User: How does a nanobody grip a site where greasy side chains lie among charged and polar ones, across strands, loops and helix? The target is a bacterial GIY-YIG domain-containing protein.

Target sequence: MKRRSDRNYVLYSVTCSDTGDFYIGLTVATGRAFLRSVKVRWQKHVSRAYRENKAWAFCDFLRNNADADFRYEVIEVIRGRKNAYQRERELIAEFEPTLNTF

Starting nanobody: EVQLQESGGGLVQAGGSLRLSCAASGSISKTHTVGWYRQAPGKQREVVAVIEPFQPPRYVDSVKGRFTISRDNAKNTVYLQMNSLKPEDTAVYYCNVRRYRRGYIDEWGKGTLVTVSS

A model of the two together, with the target as the first chain:
């Protein structure tokens, strides 16, 4: 059984079609259906935002764009937790995604 | 601060092809969203094709399979390959480069006329 530090991670983006706002995130790969894993992770983020009922900037964005079409993309698959987190930080610093500024 | 200049427009018969170019006076990179828009006489400007960070190119339905957007960041140039042109593609085509973080940019070119005769 592999430790979490040795597993594959999916670095992904989510883009709001109407506004062009985007998010860069990271999730553990649980098989080879990487885009499905991304969609599940995003849905969990959305569900958590609504469940917590807080005026977070992310929650406000979701409420204001509830009918928006969101597009998902796998950026990179990375082995190892430290490598994955480092890469995520690098991309967030380079692109400054509008939905990561919470 | 970035200036955009479109070229490649002109008169072409239906079924023909044109390649539009958009030259930027400054650097464009993978962090920018680039796109082509068009405006026909008496109509509102509409999206034709867009490349957003990390996303595959996307197109308005009427041009899917016929038009291809591409970019060459080393040359600071955005392209629109237009194949199987139809009279309804007649419009002024505009290039747009935008990025709202790391310095606000939302720049438009002056446009290039494409006329497709039947």
């Amino acid at each position: 059984m592999k430790r979490r530090s040795d597993r594959n991670y999916v670095l992904y983006s989510v883009t709001c079609s109407d506004t062009g706002d985007f998010y860069i995130g990271l999730t553990v790969a649980t098989g080879r259906a990487f885009l499905r894993s991304v969609k599940v992770r995003w849905q969990k983020h959305v569900s958590r935002a609504y469940r917590e009922n807080k005026a977070w900037a992310f929650c406000d964005f979701l409420r204001n764009n509830a009918d928006a079409d969101f597009r998902y993309e796998v950026i990179e698959v990375i082995r190892g937790r430290k490598n994955a987190y480092q890469r995520e930080r690098e991309l967030i610093a380079e692109f400054e995604p509008t939905l990561n500024t919470f | 601060e970035v200036q955009l200049q479109e070229s490649g427009g002109g008169l072409v018969q239906a079924g023909g092809s044109l390649r539009l170019s958009c030259a930027a006076s400054g650097s464009i990179s993978k962090t920018h969203t680039v796109g082509w828009y068009r405006q026909a006489p008496g109509k509102q400007r509409e999206v034709v094709a867009v490349i957003e960070p990390f996303q595959p190119p996307r197109y308005v339905d009427s041009v899917k399979g016929r038009f291809t957007i591409s970019r060459d960041n080393a040359k600071n140039t955005v392209y629109l390959q237009m194949n199987s042109l139809k009279p309804e593609d007649t419009a002024v085509y505009y290039c747009n480069v935008r990025r709202y973080r790391r310095g606000y940019i939302d720049e438009w070119g002056k446009g290039t006329l494409v006329t497709v005769s039947s």

Reply: It has to cover nonpolar surface while leaving polar groups with partners or water. All structures and outcomes here are computed, with no experimental check. Numbering runs sequentially along each chain rather than by an antibody scheme. Each candidate makes replacements in the binder and is compared with the reference, the best design so far.

User: Binder F54, in the CDR2 loop, nestles against target S13, F22, I24, I75, L91 and F95. Is F54→S an upgrade?

Reply: No, a large predicted downgrade. No reliable binding pose emerges. Serine is probably too small and polar to cover this mostly hydrophobic patch.

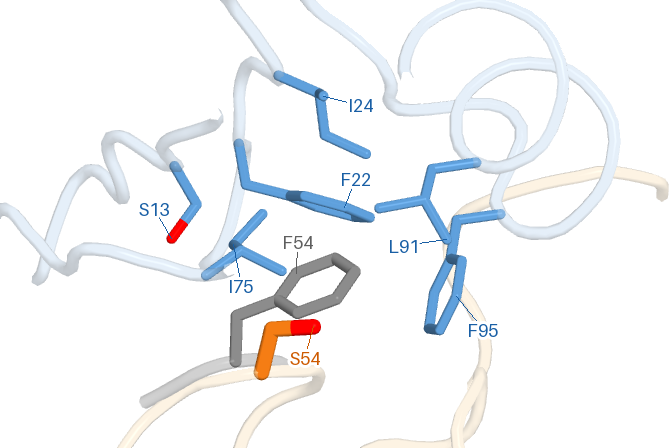
F54→S laid onto the reference pose near target F22, I24, I75 and F95, with the old side chain gray, the new orange and the target blue. The close-ups each come from a single predicted structure, whose polar contacts are dashed; the text follows the consensus of the predictions, so the two can differ.

User: Neighboring P53 rests on target F22 and F95. Does P53→S make the binder stickier?

Reply: No, far less sticky in the prediction. Its placement becomes uncertain. Proline likely offers those aromatic rings a nonpolar face while stiffening the loop.

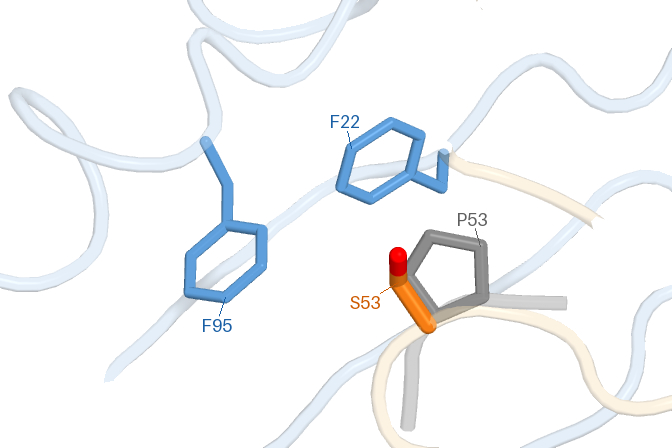
P53→S beside target F22 and F95.

User: In CDR3, R102 hydrogen-bonds to the target's E94 backbone and touches E96. Predict the consequence of R102→Y.

Reply: Probably much weaker engagement. There is no dependable pose. A flexible, positive side chain may suit this acidic stretch better than a neutral ring.

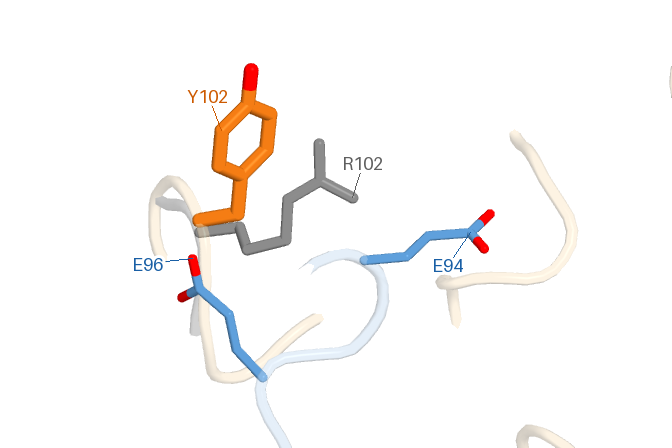
R102→Y beside target E94 and E96.

User: CDR2's E52 forms a salt bridge with target R71. With E52→Y, is binding tightened or loosened?

Reply: Tightened, by the look of the prediction. Tyrosine lies against target T15, S17 and G20 and hydrogen-bonds to the S17 backbone. That broader fit apparently outweighs losing the salt bridge, along with binder Q55's contact with R71 and binder F54's with L91. This candidate becomes the reference.

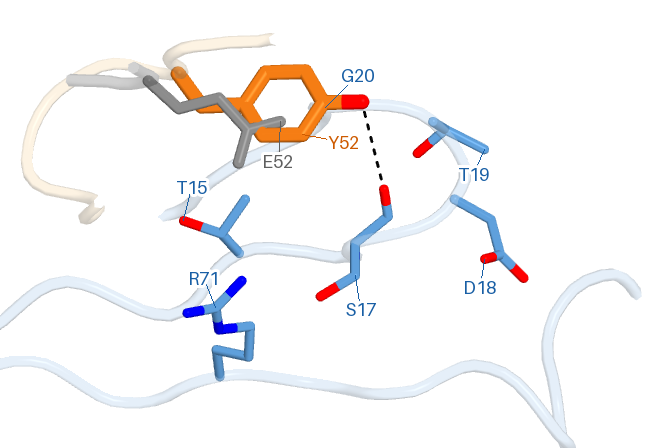
E52→Y among target T15, S17, G20 and R71.

User: R58, also in CDR2, touches target S17 and R71, placing two positive charges close together. Assume R58→I is introduced. Is binding predicted to drop?

Reply: No, it's predicted to rise. Isoleucine keeps both contacts, presumably without the repulsion. The reference now carries Y52 and I58.

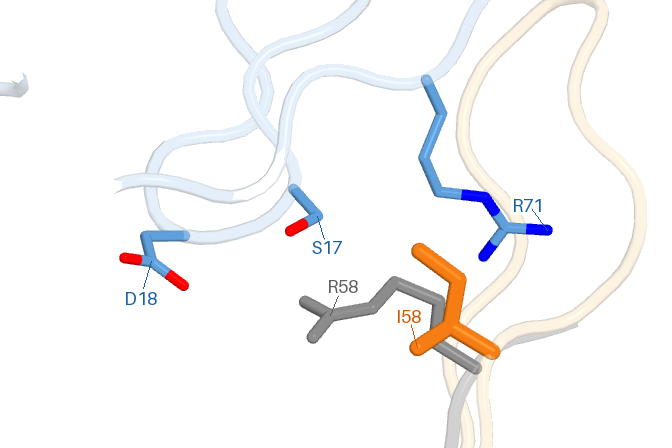
R58→I beside target S17 and R71.

User: F54 covers the target's hydrophobic patch, and R102 meets target E94 and E96. Is F54→M + R102→E an upgrade?

Reply: No, a steep computed downgrade. The binder finds no convincing pose. Methionine may fit the patch poorly, and glutamate may repel the target's acids, but their effects cannot be separated.

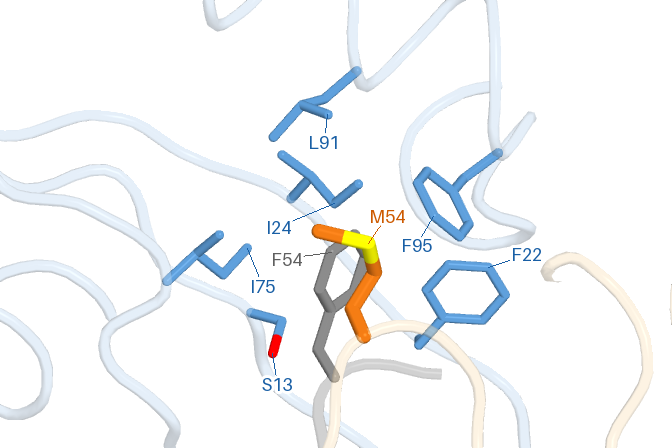
F54→M, one of the pair, near target F22, I24, I75 and F95.

User: In CDR1, K30 leans on target F95, while T33 has no steady contact. Does K30→R + T33→S make the binder stickier?

Reply: Yes, predicted to be stickier. R30 keeps F95 and forms a salt bridge with target E94, despite approaching positive target R87. S33 stays out of contact, and binder F54 loses target F22. The bridge is a plausible reason, though neither replacement is tried alone. Both enter the reference.

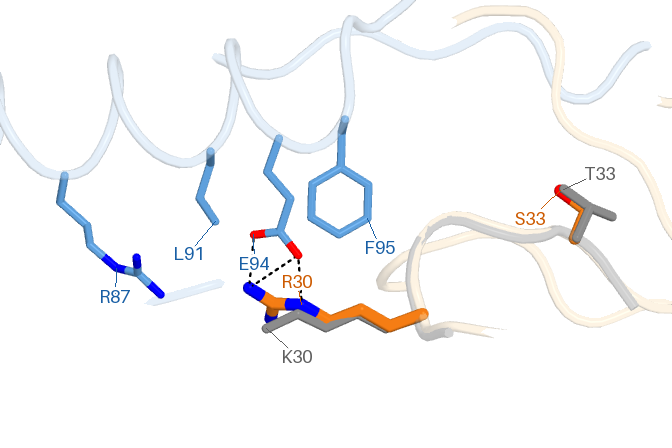
K30→R + T33→S, with target R87, E94 and F95.

User: F54 now touches target S13, I24, I75, L91 and F95. Predict the consequence of F54→L.

Reply: Probably no change in engagement. Leucine keeps I24, I75 and F95, loses L91, and makes a backbone hydrogen bond to S13. A branched hydrophobe can apparently stand in for the ring. The reference keeps F54.

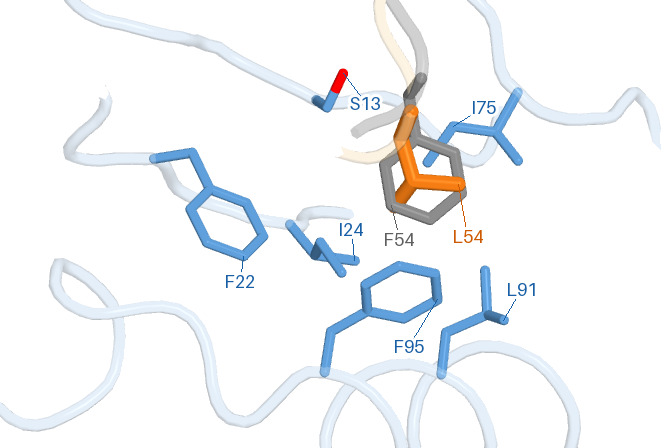
F54→L among target S13, I24, I75 and F95.

User: P53 sits on target F22 and F95, and P56 on target E73. With P53→I + P56→L, is binding tightened or loosened?

Reply: Greatly loosened, going by the prediction. No trustworthy pose remains. Both newcomers are nonpolar, so CDR2 may need proline's shape or rigidity at one or both positions.

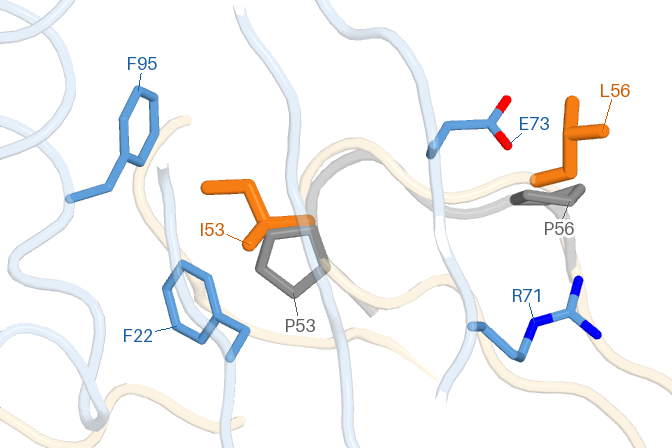
P53→I + P56→L near target F22, E73 and F95.

User: Between those prolines, Q55 hydrogen-bonds to target S13 and T15 and touches E73. Assume Q55→Y. Is binding predicted to drop?

Reply: Yes, predicted to drop sharply. Tyrosine contacts only target R71, which binder I58 no longer touches. The ring probably cannot reproduce the slender amide's bonds to the strand's hydroxyl-bearing residues.

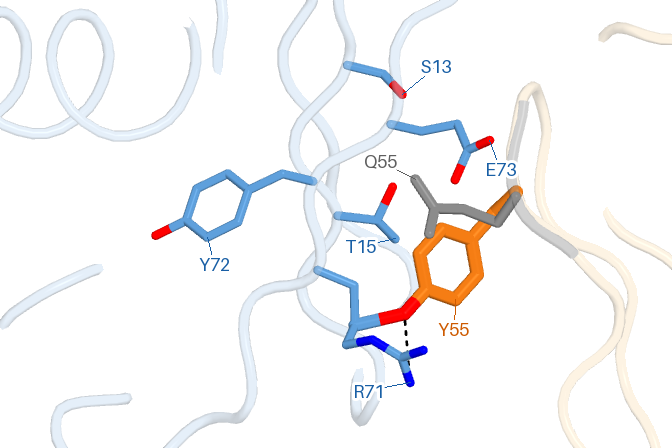
Q55→Y near target S13, T15, R71 and E73.

User: CDR1's T31 lies against target E94 and F95, and I58 against target R71. Is T31→R + I58→N an upgrade?

Reply: No, a predicted downgrade. R31 keeps its contacts and adds a salt bridge to E94, while N58 hydrogen-bonds to R71. In CDR3, R99 takes over R102's bond to the target's E94 backbone. These contacts do not readily explain the decline or assign it to either replacement.

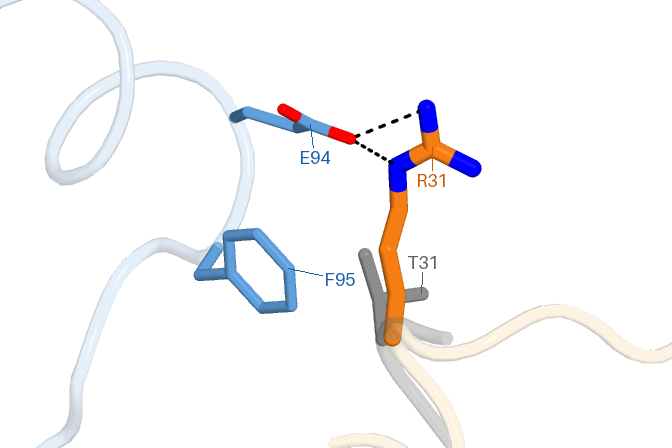
T31→R, one of the pair, beside target E94 and F95.

User: P56 rests against target E73. Does P56→N make the binder stickier?

Reply: No, about equally sticky as modelled. Asparagine only grazes E73, so that contact seems dispensable. This hints that P53 was the costlier loss in the earlier proline pair. The reference stands.

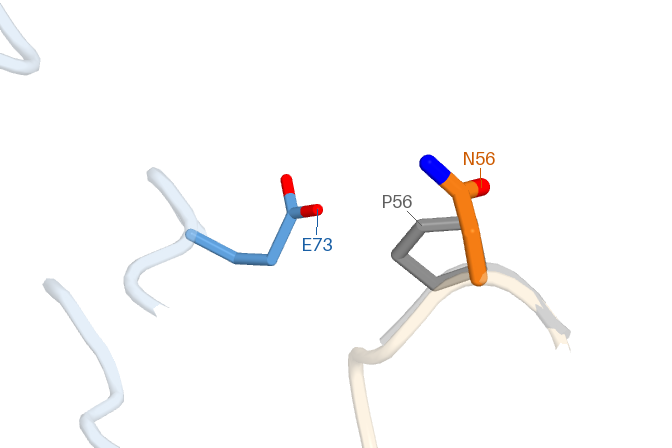
P56→N beside target E73.

User: CDR3's Y100 contacts target T98. Predict the consequence of Y100→A.

Reply: Probably no change in engagement. Alanine hardly reaches T98, suggesting that the ring contributes little. The reference retains Y100.

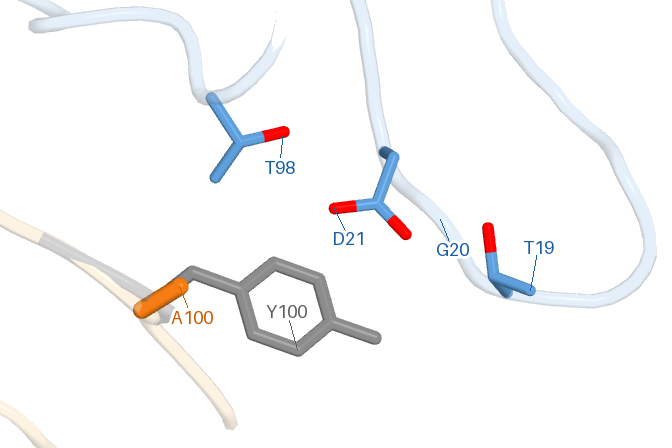
Y100→A near target G20, D21 and T98.

User: I58 touches target R71, while R102 bonds to the target's E94 backbone and lies along E96. With I58→D + R102→S, is binding tightened or loosened?

Reply: Loosened, the prediction suggests. D58 forms a salt bridge with R71, S102 hydrogen-bonds to E96, and binder R99 engages E94 and E96. The new polar pairs may not repay the cost of shedding water and losing the old packing, though which replacement matters is unresolved.

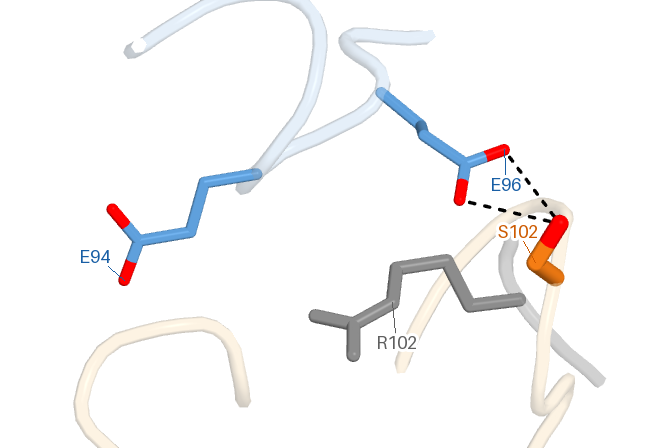
R102→S, one of the pair, beside target E94 and E96.

User: T31 sits against E94 and F95 on the target helix. Assume T31→A. Is binding predicted to drop?

Reply: Yes, a large drop is predicted. Alanine makes no steady contact and the pose shifts, with binder R30 leaving target F95 and binder H32 meeting target F22. Threonine's extra bulk may help seat CDR1 on the helix.

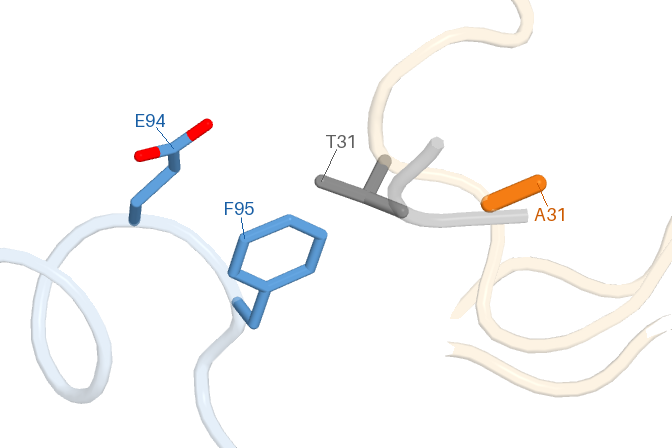
T31→A beside target E94 and F95.

User: Y52 covers target T15, S17 and G20 and bonds to the S17 backbone. Is Y52→R an upgrade?

Reply: No, a major downgrade in the prediction. Arginine preserves the backbone bond and the G20 contact but loses the packing on T15 and S17. The hydrogen bond alone appears insufficient.

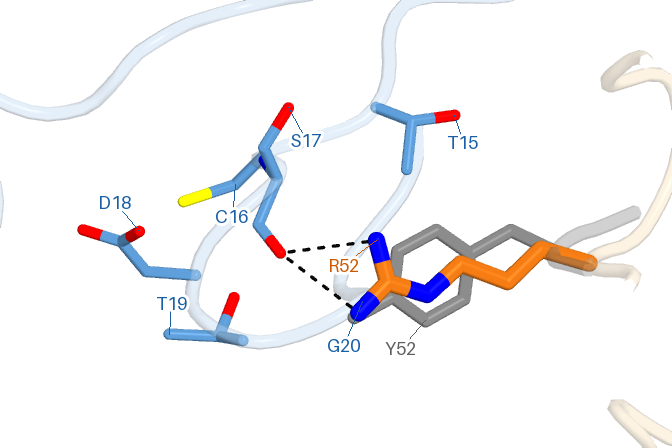
Y52→R near target T15, S17 and G20.

User: Starting again from Y52 on target T15, S17 and G20, does Y52→T make the binder stickier?

Reply: No, it's expected to be far less sticky. No clear pose is found. Threonine has a hydroxyl but probably lacks the reach and flat surface to span these residues.

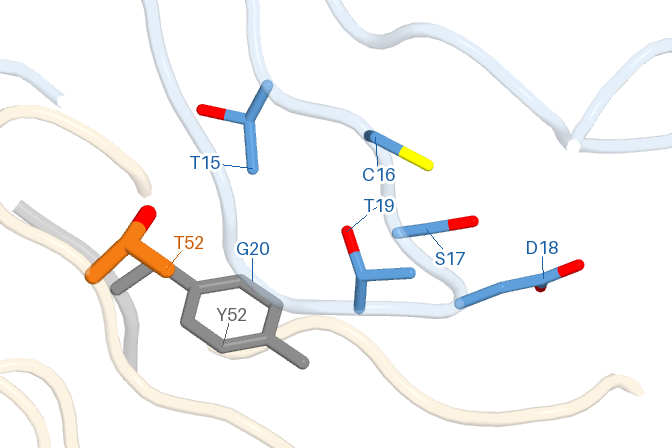
Y52→T near target T15, S17 and G20.

User: T31 touches target E94 and F95, and Q55 bonds to target S13 and T15. Predict the consequence of T31→R + Q55→G.

Reply: Probably weaker engagement. R31 touches only E94, glycine merely brushes target E73, and binder R30 loses its salt bridge to E94. Lost bonds in either loop could be responsible.

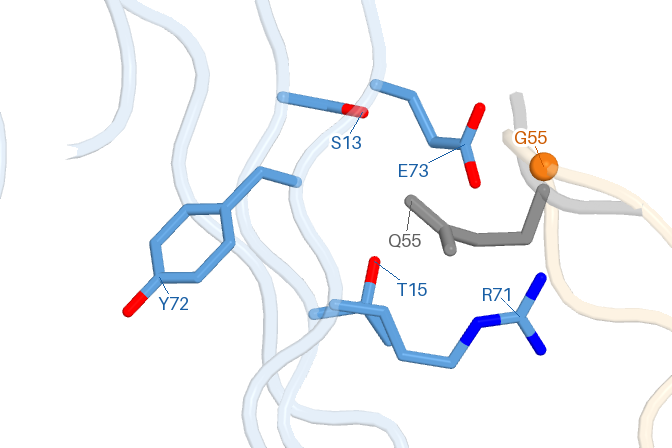
Q55→G, one of the pair, near target S13, T15 and E73.

User: F54 occupies the hydrophobic patch, while CDR3's R101 touches target E96 and T98 and bonds to the T98 backbone. With F54→Y + R101→K, is binding tightened or loosened?

Reply: Loosened considerably, as computed. Y54 keeps target I75, L91 and F95 but loses S13 and I24. K101 keeps its packing without the backbone bond, and binder R102 loses its bond to target E94. An awkwardly placed hydroxyl, the missing guanidinium group, or both could account for it.

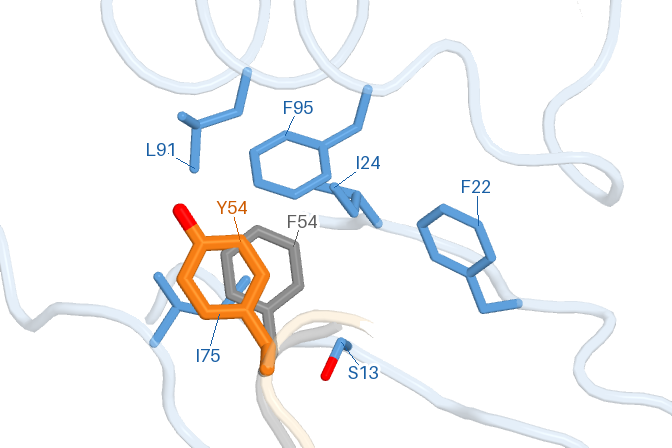
F54→Y, one of the pair, among target S13, I24, I75 and F95.

User: Which design comes out best overall?

Reply: The reference carrying K30→R + T33→S + E52→Y + R58→I. It is predicted to bind far better than the start, with moderate confidence in its interface.

Final sequence: EVQLQESGGGLVQAGGSLRLSCAASGSISRTHSVGWYRQAPGKQREVVAVIYPFQPPIYVDSVKGRFTISRDNAKNTVYLQMNSLKPEDTAVYYCNVRRYRRGYIDEWGKGTLVTVSS

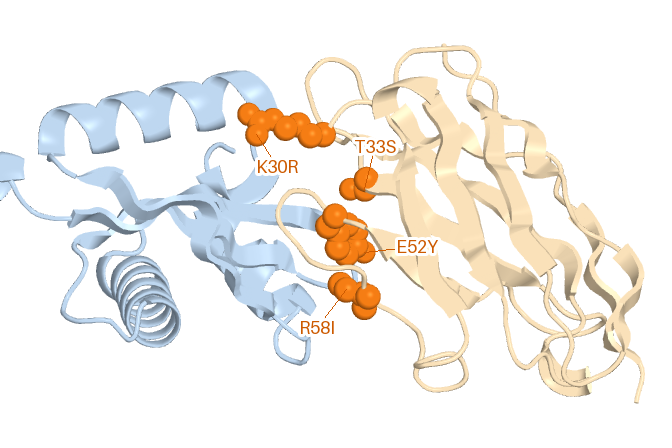
The final complex, with the target pale blue, the binder pale orange and side chains that differ from the start as orange spheres.

User: What does this target want from a binder?

Reply: The predictions favor a CDR2 with proline at 53 against target F22 and F95, and phenylalanine or leucine at 54 against target I24, I75 and F95. Around that core, they favor tyrosine at 52 across target T15, S17 and G20, glutamine at 55 bonding to target S13 and T15, and uncharged isoleucine at 58 beside target R71.

Near target E94 to T98, they favor threonine at binder position 31 and arginine at 102. Arginines at 30 and 101 also look suitable, though their evidence comes from paired replacements. Binder positions 56 and 100 appear more forgiving.

The predictions argue against serine at 53 or 54, shrinking 31 or 52, tyrosine at 55 or 102, and positive charge at 52 or 58. An added salt bridge is no guarantee of predicted improvement, and close fit seems to matter at least as much.